User: The target is a type II toxin-antitoxin system PemK/MazF family toxin from Acidocella.

Target sequence: MGFKRWDIVRIPYPAGEKPAREHRPALVIVAGEIFKNHGLLWVLMITSVKNRGWPGDIEVGDMMAAGLGVPSVVRTAKMMTVEGREAEVIGALLGAARRQVSEQVFANMGLTGVTGPAG

Starting minibinder: DDDDDDDAALLAAIRRYLAQALKPGSHDFTFEGIRTILALLRRRGFDPEKESPEAITEAVVSFIEKQGFPKQAKAIRELLEDLFKEFQ

Modelled complex:
């Protein structure tokens, strides 16, 4: 069982509560060595567009490919560490949203100037 | 004397962020940890706006390794390398 960067997964939320009060979608941003060696994923939380308004929200675009039932945003400000064994792949982020998320993550790290004009 | 305890608060904050990075359920590790590392590197003369993606990645990763967080360093290297690839 493996995960890839850009997979969209369903995870228990809030993490650590038993039983989980709900499950929410999230975008896998890192799944290589931390998954291989520790069973962990780094994810960005996803929520419906009716809840948008946080700085750095990026629209998903292709809901069907993402496995989402409503128009949604990736909340790039809300990163979590989750156990991969609790995650279920439901789709993938496709298209221009990948670059938009990447640009916003760099901005969140204070690296806006290093992306340059087109790279 | 410039290296005295002036950086100690920043280092403590960085170590707290890195410790949370591999804790399931954590949302305290955010991109603020990397932002804080870069702030400390700037105080030491490193200017990310004048460096290549590879140099930025190596400076951040090497710092994290030297602080004793090799697992986090590997994950953060993967994050930065993958993010920089999106701009090719």
């Amino acid at each position: 069982m493996g995960f890839k960067r850009w997979d969209i997964v369903r995870i228990p939320y809030p993490a650590g509560e038993k039983p989980a009060r709900e499950h929410r979608p999230a975008l896998v941003i890192v799944a290589g060595e931390i998954f291989k060696n520790h069973g962990l994923l780094w994810v960005l939380m996803i929520t419906s567009v009716k809840n948008r308004g946080w700085p750095g929200d990026i629209e998903v675009g292709d809901m069907m490919a993402a496995g989402l039932g409503v128009p949604s945003v990736v909340r790039t400000a809300k990163m979590m560490t989750v156990e991969g064994r609790e995650a279920e792949v439901i789709g993938a982020l496709l298209g221009a949203a990948r670059r938009q998320v990447s640009e916003q993550v760099f901005a969140n790290m204070g690296l806006t100037g290093v992306t340059g004009p087109a790279g | 004397d410039d290296d005295d305890d002036d950086d100690a608060a920043l280092l403590a904050a960085i170590r707290r962020y890195l410790a949370q990075a591999l804790k399931p359920g954590s949302h305290d590790f955010t991109f603020e940890g990397i932002r804080t590392i870069l702030a400390l590197l700037r105080r030491r003369g490193f200017d990310p706006e004048k460096e290549s993606p590879e140099a930025i990645t190596e400076a951040v990763v090497s710092f994290i390794e030297k602080q004793g967080f090799p697992k986090q360093a590997k994950a953060i290297r993967e994050l930065l390398e993958d993010l920089f690839k999106e701009f090719q």

Expert: All structures and binding outcomes here are computed predictions about the interface, and none has been measured experimentally.

User: What do R35L and E78S do to the starting binder?

Expert: Predicted affinity falls. L35 still touches target M109 but loses arginine's hydrogen bond to the backbone of target N108. S78 gives up glutamate's hydrogen bonds to the target backbone at G32 and E33, probably because serine is too short. Either loss could matter. The starting design remains the reference, the best so far, on which each new mutant is built.

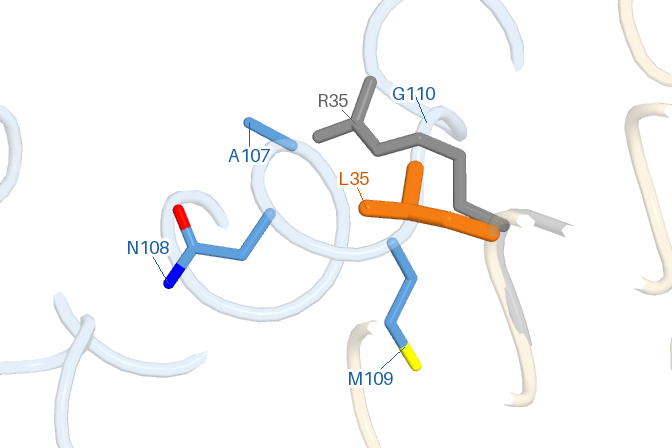
R35L beside target N108 and M109, with the old side chain gray, the new one orange and target residues blue. Only one of the repeated predictions is pictured each time, with dashes for its possible hydrogen bonds; a bond that most other predictions lack is treated as absent in the text.

User: What about P24H, H27V, F31M and L80I?

Expert: This mutant is expected to be a weaker binder, so the reference stays. H24 gains a hydrogen bond to target E86, but V27 loses contact with target M80, M31 with target L44, and I80 with target M109. Binder S26 also loses its backbone pairing with target T81, suggesting a poorer fit of the loop against that strand.

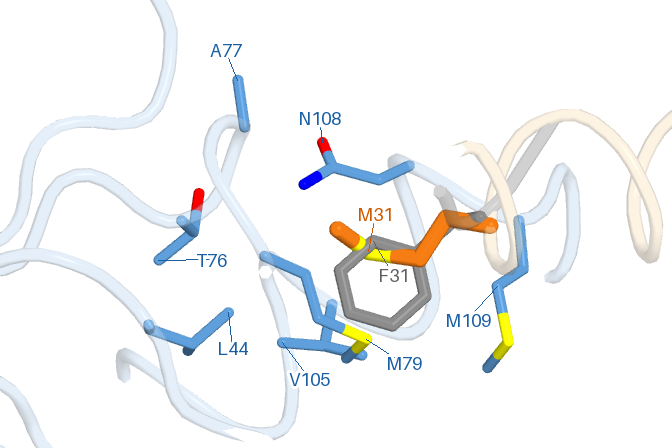
F31M among target L44, M79, V105 and M109.

User: And F31W with F87Q?

Expert: The pair is predicted to be neutral and is not kept. In the second helix, W31 reaches target I29 and A77, and its indole donates a hydrogen bond to the backbone of target T76. In the fourth, Q87 loses phenylalanine's contacts with target R99, S102 and E103. A gain and a loss may cancel.

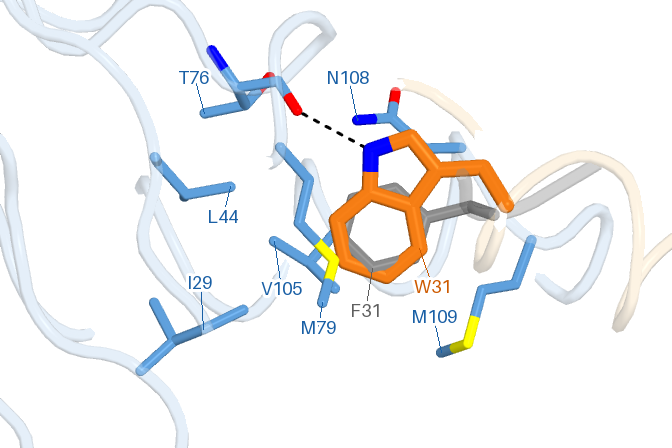
F31W near target I29, T76 and M79.

User: How do F84V and E86Y fare?

Expert: Predicted affinity is about unchanged, and the reference stands. The smaller V84 keeps target F106 but no longer reaches target V114. Y86 retains glutamate's partners and adds target R98, perhaps compensating.

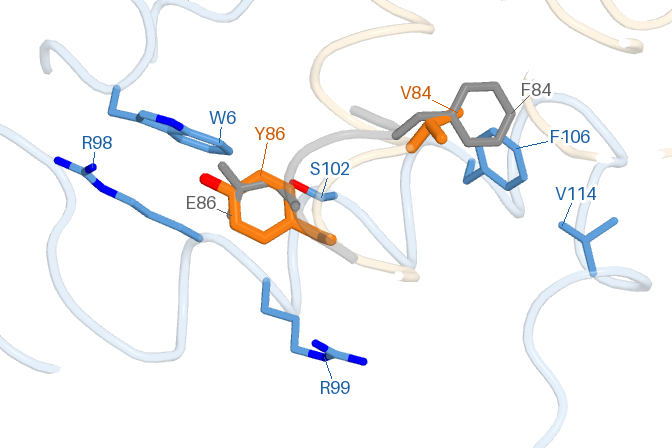
E86Y and F84V with target W6, R98, F106 and V114.

User: What happens with S26E and L38R?

Expert: Together they are predicted to be harmful, and both are dropped. E26 lies against target K78 and M80 but loses the backbone pairing with target T81, although binder H27 gains hydrogen bonds nearby. R38 trades leucine's nonpolar contact with target L111 for a hydrogen bond to the backbone of target G110, possibly a poor exchange.

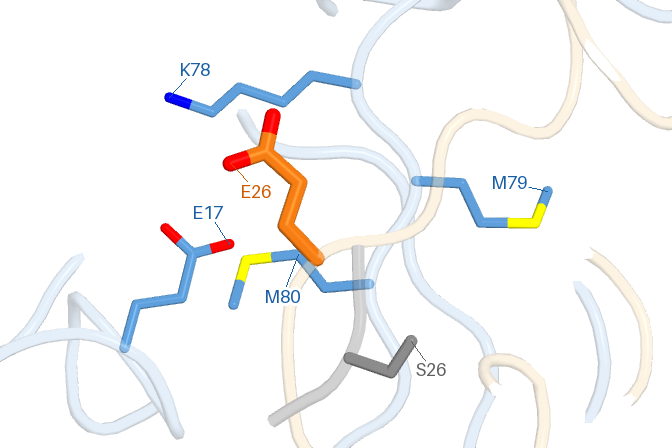
S26E beside target K78 and M80.

User: What about F31M, E78I and K85E?

Expert: Predicted affinity rises, and this mutant becomes the reference. Flexible M31 exchanges target L44 for A77 while staying against target M79, V105 and M109. I78 touches target V30 and E33 without glutamate's hydrogen bonds, and position 85 has no lasting contact before or after. The contacts do not clearly explain the gain, and F31M also appears in an earlier losing mutant.

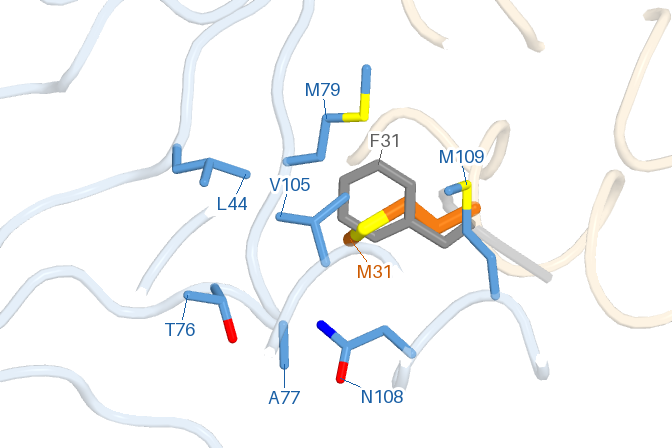
F31M with target A77, M79, V105 and M109.

User: And H27E with D28N?

Expert: These substitutions are expected to enhance affinity, and both carry forward. E27 rests against target M80, giving up histidine's hydrogen bond to the backbone of target M79. N28 keeps aspartate's bonds to target M79 and T81 but not to W42, while the backbone of binder A21 regains its bonds to target W42 and T81. A neutral amide may suit this partly nonpolar spot better than a charge.

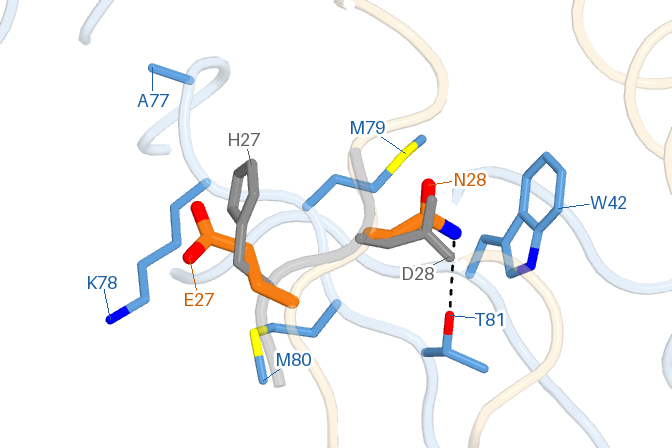
D28N and H27E near target W42, M79, M80 and T81.

User: What do P24Q, E27I and L38M do?

Expert: Predicted affinity falls sharply, so none is kept. Q24 loses proline's contacts with target L40 and E83, and binder A21 loses its hydrogen bonds, although the I27 backbone now bonds to target T81. M38 still meets target L111, so the trouble more likely lies in the loop, which rigid proline may help shape.

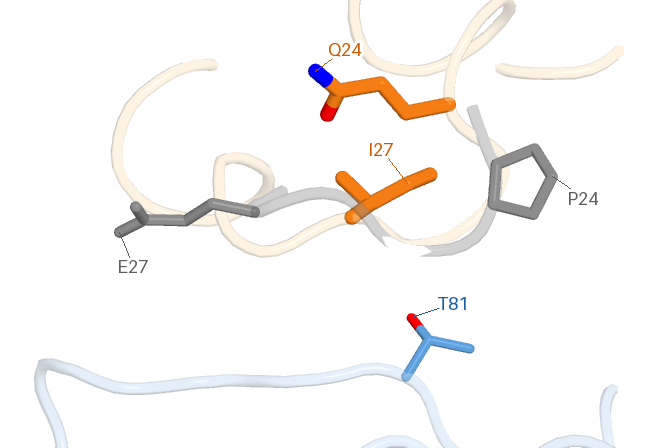
E27I and P24Q near target T81, with the old binder overlaid on the new pose.

User: How about I34P, A75S, D82N and Q88Y?

Expert: The set is predicted to be strongly deleterious and is discarded. S75 loses alanine's contacts with target I34 and W42, and uncharged N82 loses the salt bridge to target R5. P34 still touches target M109, but proline may distort the second helix. Position 88 makes no lasting contact either way.

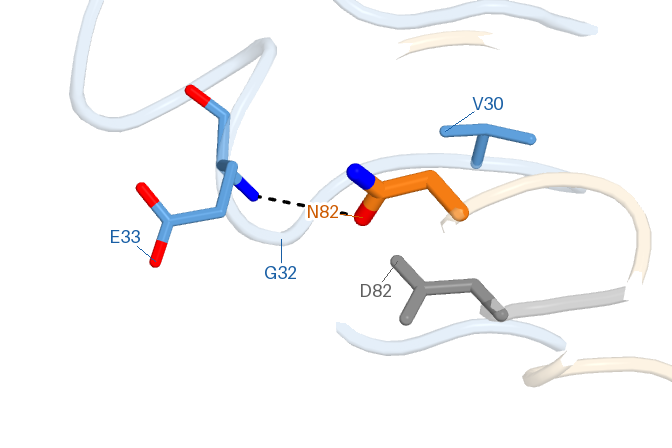
D82N near target V30, G32 and E33, with the old binder overlaid on the new pose.

User: And I34V with D82E?

Expert: This pair is predicted to be harmless, with no clear gain, so the reference holds. V34 preserves the contact with target M109, and E82 the salt bridge to target R5. Both positions seem to tolerate a small change in length when the chemistry is conserved.

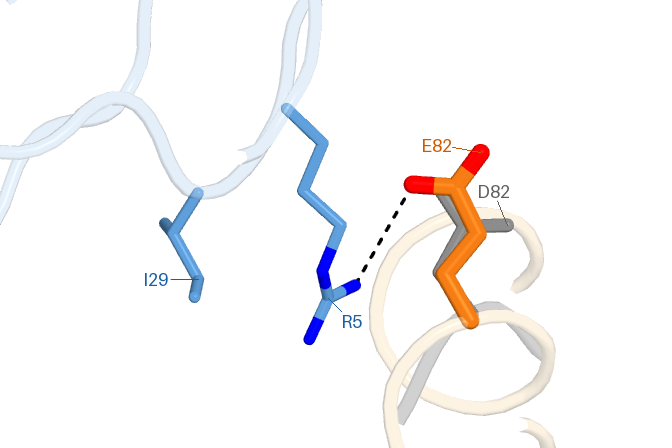
D82E beside target R5 and I29.

User: What about G25A, N28D, D82Y and F87Y?

Expert: They are expected to reduce affinity and are not kept. A25 loses backbone pairing with target T81, perhaps because the loop needs glycine's flexibility. D28 loses contact with target W42, and Y82 touches target R5 without a salt bridge. Y87 adds a hydrogen bond to the backbone of target E103, apparently too little to compensate.

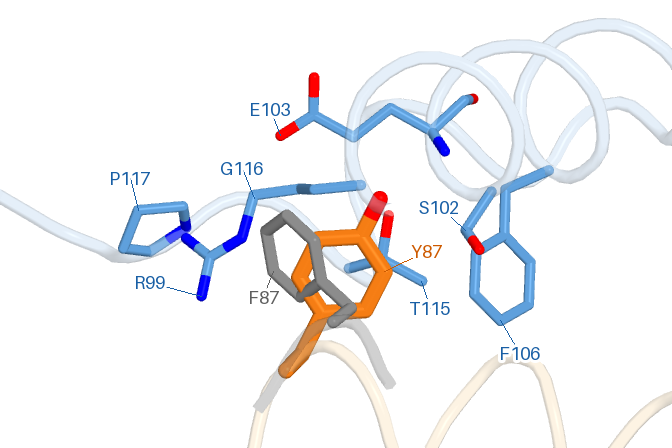
F87Y among target E103, F106 and T115.

User: What follows from A21Y, R42N, P48V and E86I?

Expert: A much weaker binder is expected, leaving the reference in place. Y21 loses the backbone hydrogen bonds to target W42 and T81, suggesting that its ring does not fit. N42 no longer reaches the backbone of target G110, and V48 only grazes proline's partner, target L111. I86 cannot reproduce glutamate's salt bridge to target R5 or hydrogen bond to target W6.

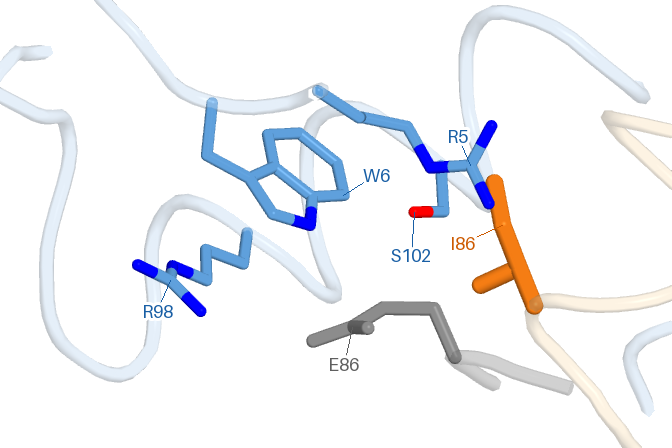
E86I with target R5, W6 and S102.

User: And N28D with M31W?

Expert: Predicted affinity falls steeply, and neither carries forward. D28 keeps its hydrogen bonds but loses close packing against target W42, M79 and M80, while binder S26 unpairs from target T81. W31 adds target L44 and a bond to the backbone of target T76, yet its bulk may displace the loop. D28 and W31 also coexist in an earlier neutral mutant, so context probably matters.

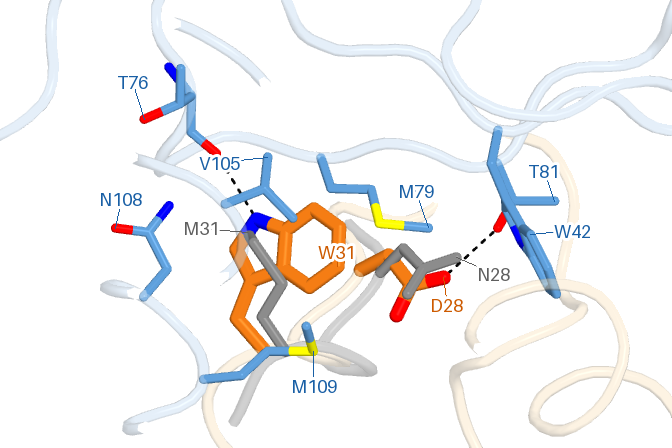
M31W and N28D near target W42, T76, M79 and T81.

User: How do N28I, M31Q, A75F and D82Q fare?

Expert: The combination is predicted to be deleterious and is set aside. I28 loses asparagine's hydrogen bonds to target M79 and T81, and Q82 loses the salt bridge to target R5. Q31 gains hydrogen bonds to target T76 and N108, and F75 reaches target H38, but these additions seem not to cover the losses.

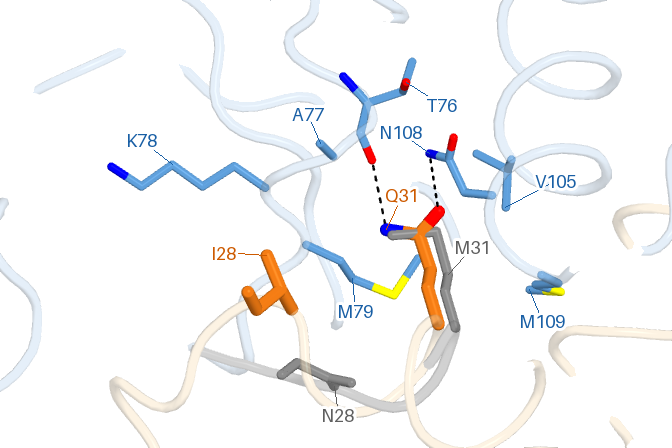
M31Q and N28I with target T76, M79 and N108.

User: What about I34V, L38V, K71P and I78E?

Expert: This mutant is expected to be a stronger binder and becomes the reference. The restored E78 forms hydrogen bonds to the target backbone at G32, E33 and I34, which isoleucine's side chain cannot do. These residues begin a helix, where free amide groups suit a carboxylate. V34 and V38 retain target M109 and L111, respectively, while P71 has less contact than lysine with target H38. E78 plausibly drives the gain, though no mutant isolates it.

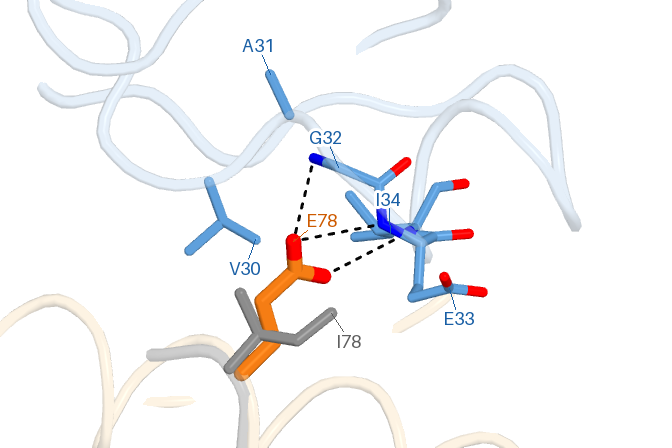
I78E beside target V30, G32, E33 and I34.

User: And E27H, N28D, V38L and E49S?

Expert: Predicted affinity falls, so the reference is unchanged. D28 keeps its backbone pairing but, lacking asparagine's amide donor, loses the side-chain bonds to the target backbone at A77 and M79. S49 loses target G113, and binder L22 loses target I34, H38 and W42. H27 and L38 keep their predecessors' partners.

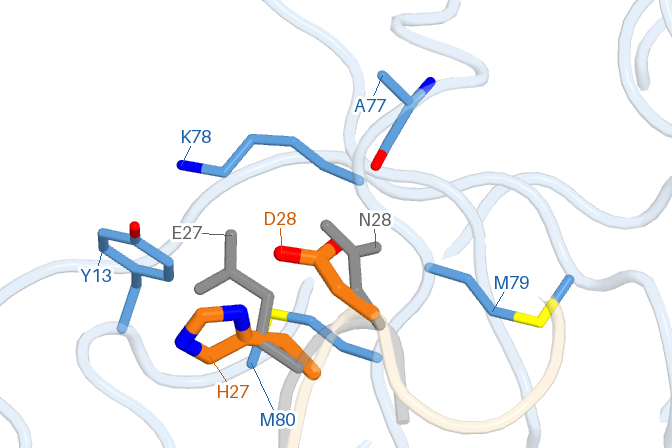
N28D and E27H near target A77, M79 and M80.

User: Which design is best overall, and what does this target want?

Expert: The best carries H27E, D28N, F31M, I34V, L38V, K71P and K85E. It is expected to be a much stronger binder than the start, and its interface is confidently predicted.

Final sequence: DDDDDDDAALLAAIRRYLAQALKPGSENFTMEGVRTIVALLRRRGFDPEKESPEAITEAVVSFIEKQGFPPQAKAIRELLEDLFEEFQ

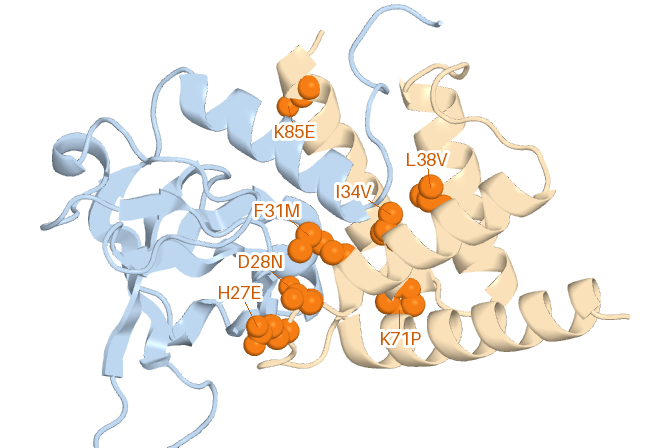
The whole final complex, with the target pale blue, the binder pale orange and side chains that differ from the start as orange spheres.

The predictions favor a binder loop fitted against the target strand from M79 to T81: small A21, nonpolar L22, rigid P24, backbone pairing through G25 and S26, and a neutral amide at 28. They also favor broad nonpolar contact, with binder M31 and V34 against target M109, binder V38 against target L111, binder A75, I76 and L79 around target W42, and binder L83, F84 and F87 around target F106.

The favored polar anchors are binder R35 and R42 reaching the target backbone at N108 and G110, binder E78 capping the target helix at G32, and acidic side chains at binder 82, 85 and 86 near target R5.

Because substitutions come in groups, individual roles remain inferences. Still, the predictions argue against bulk at binder position 21, replacing P24 or G25, aspartate or isoleucine at 28, proline at 34, and removing the acids that face target R5. Extra contacts elsewhere seldom appear to make up for loosening the loop.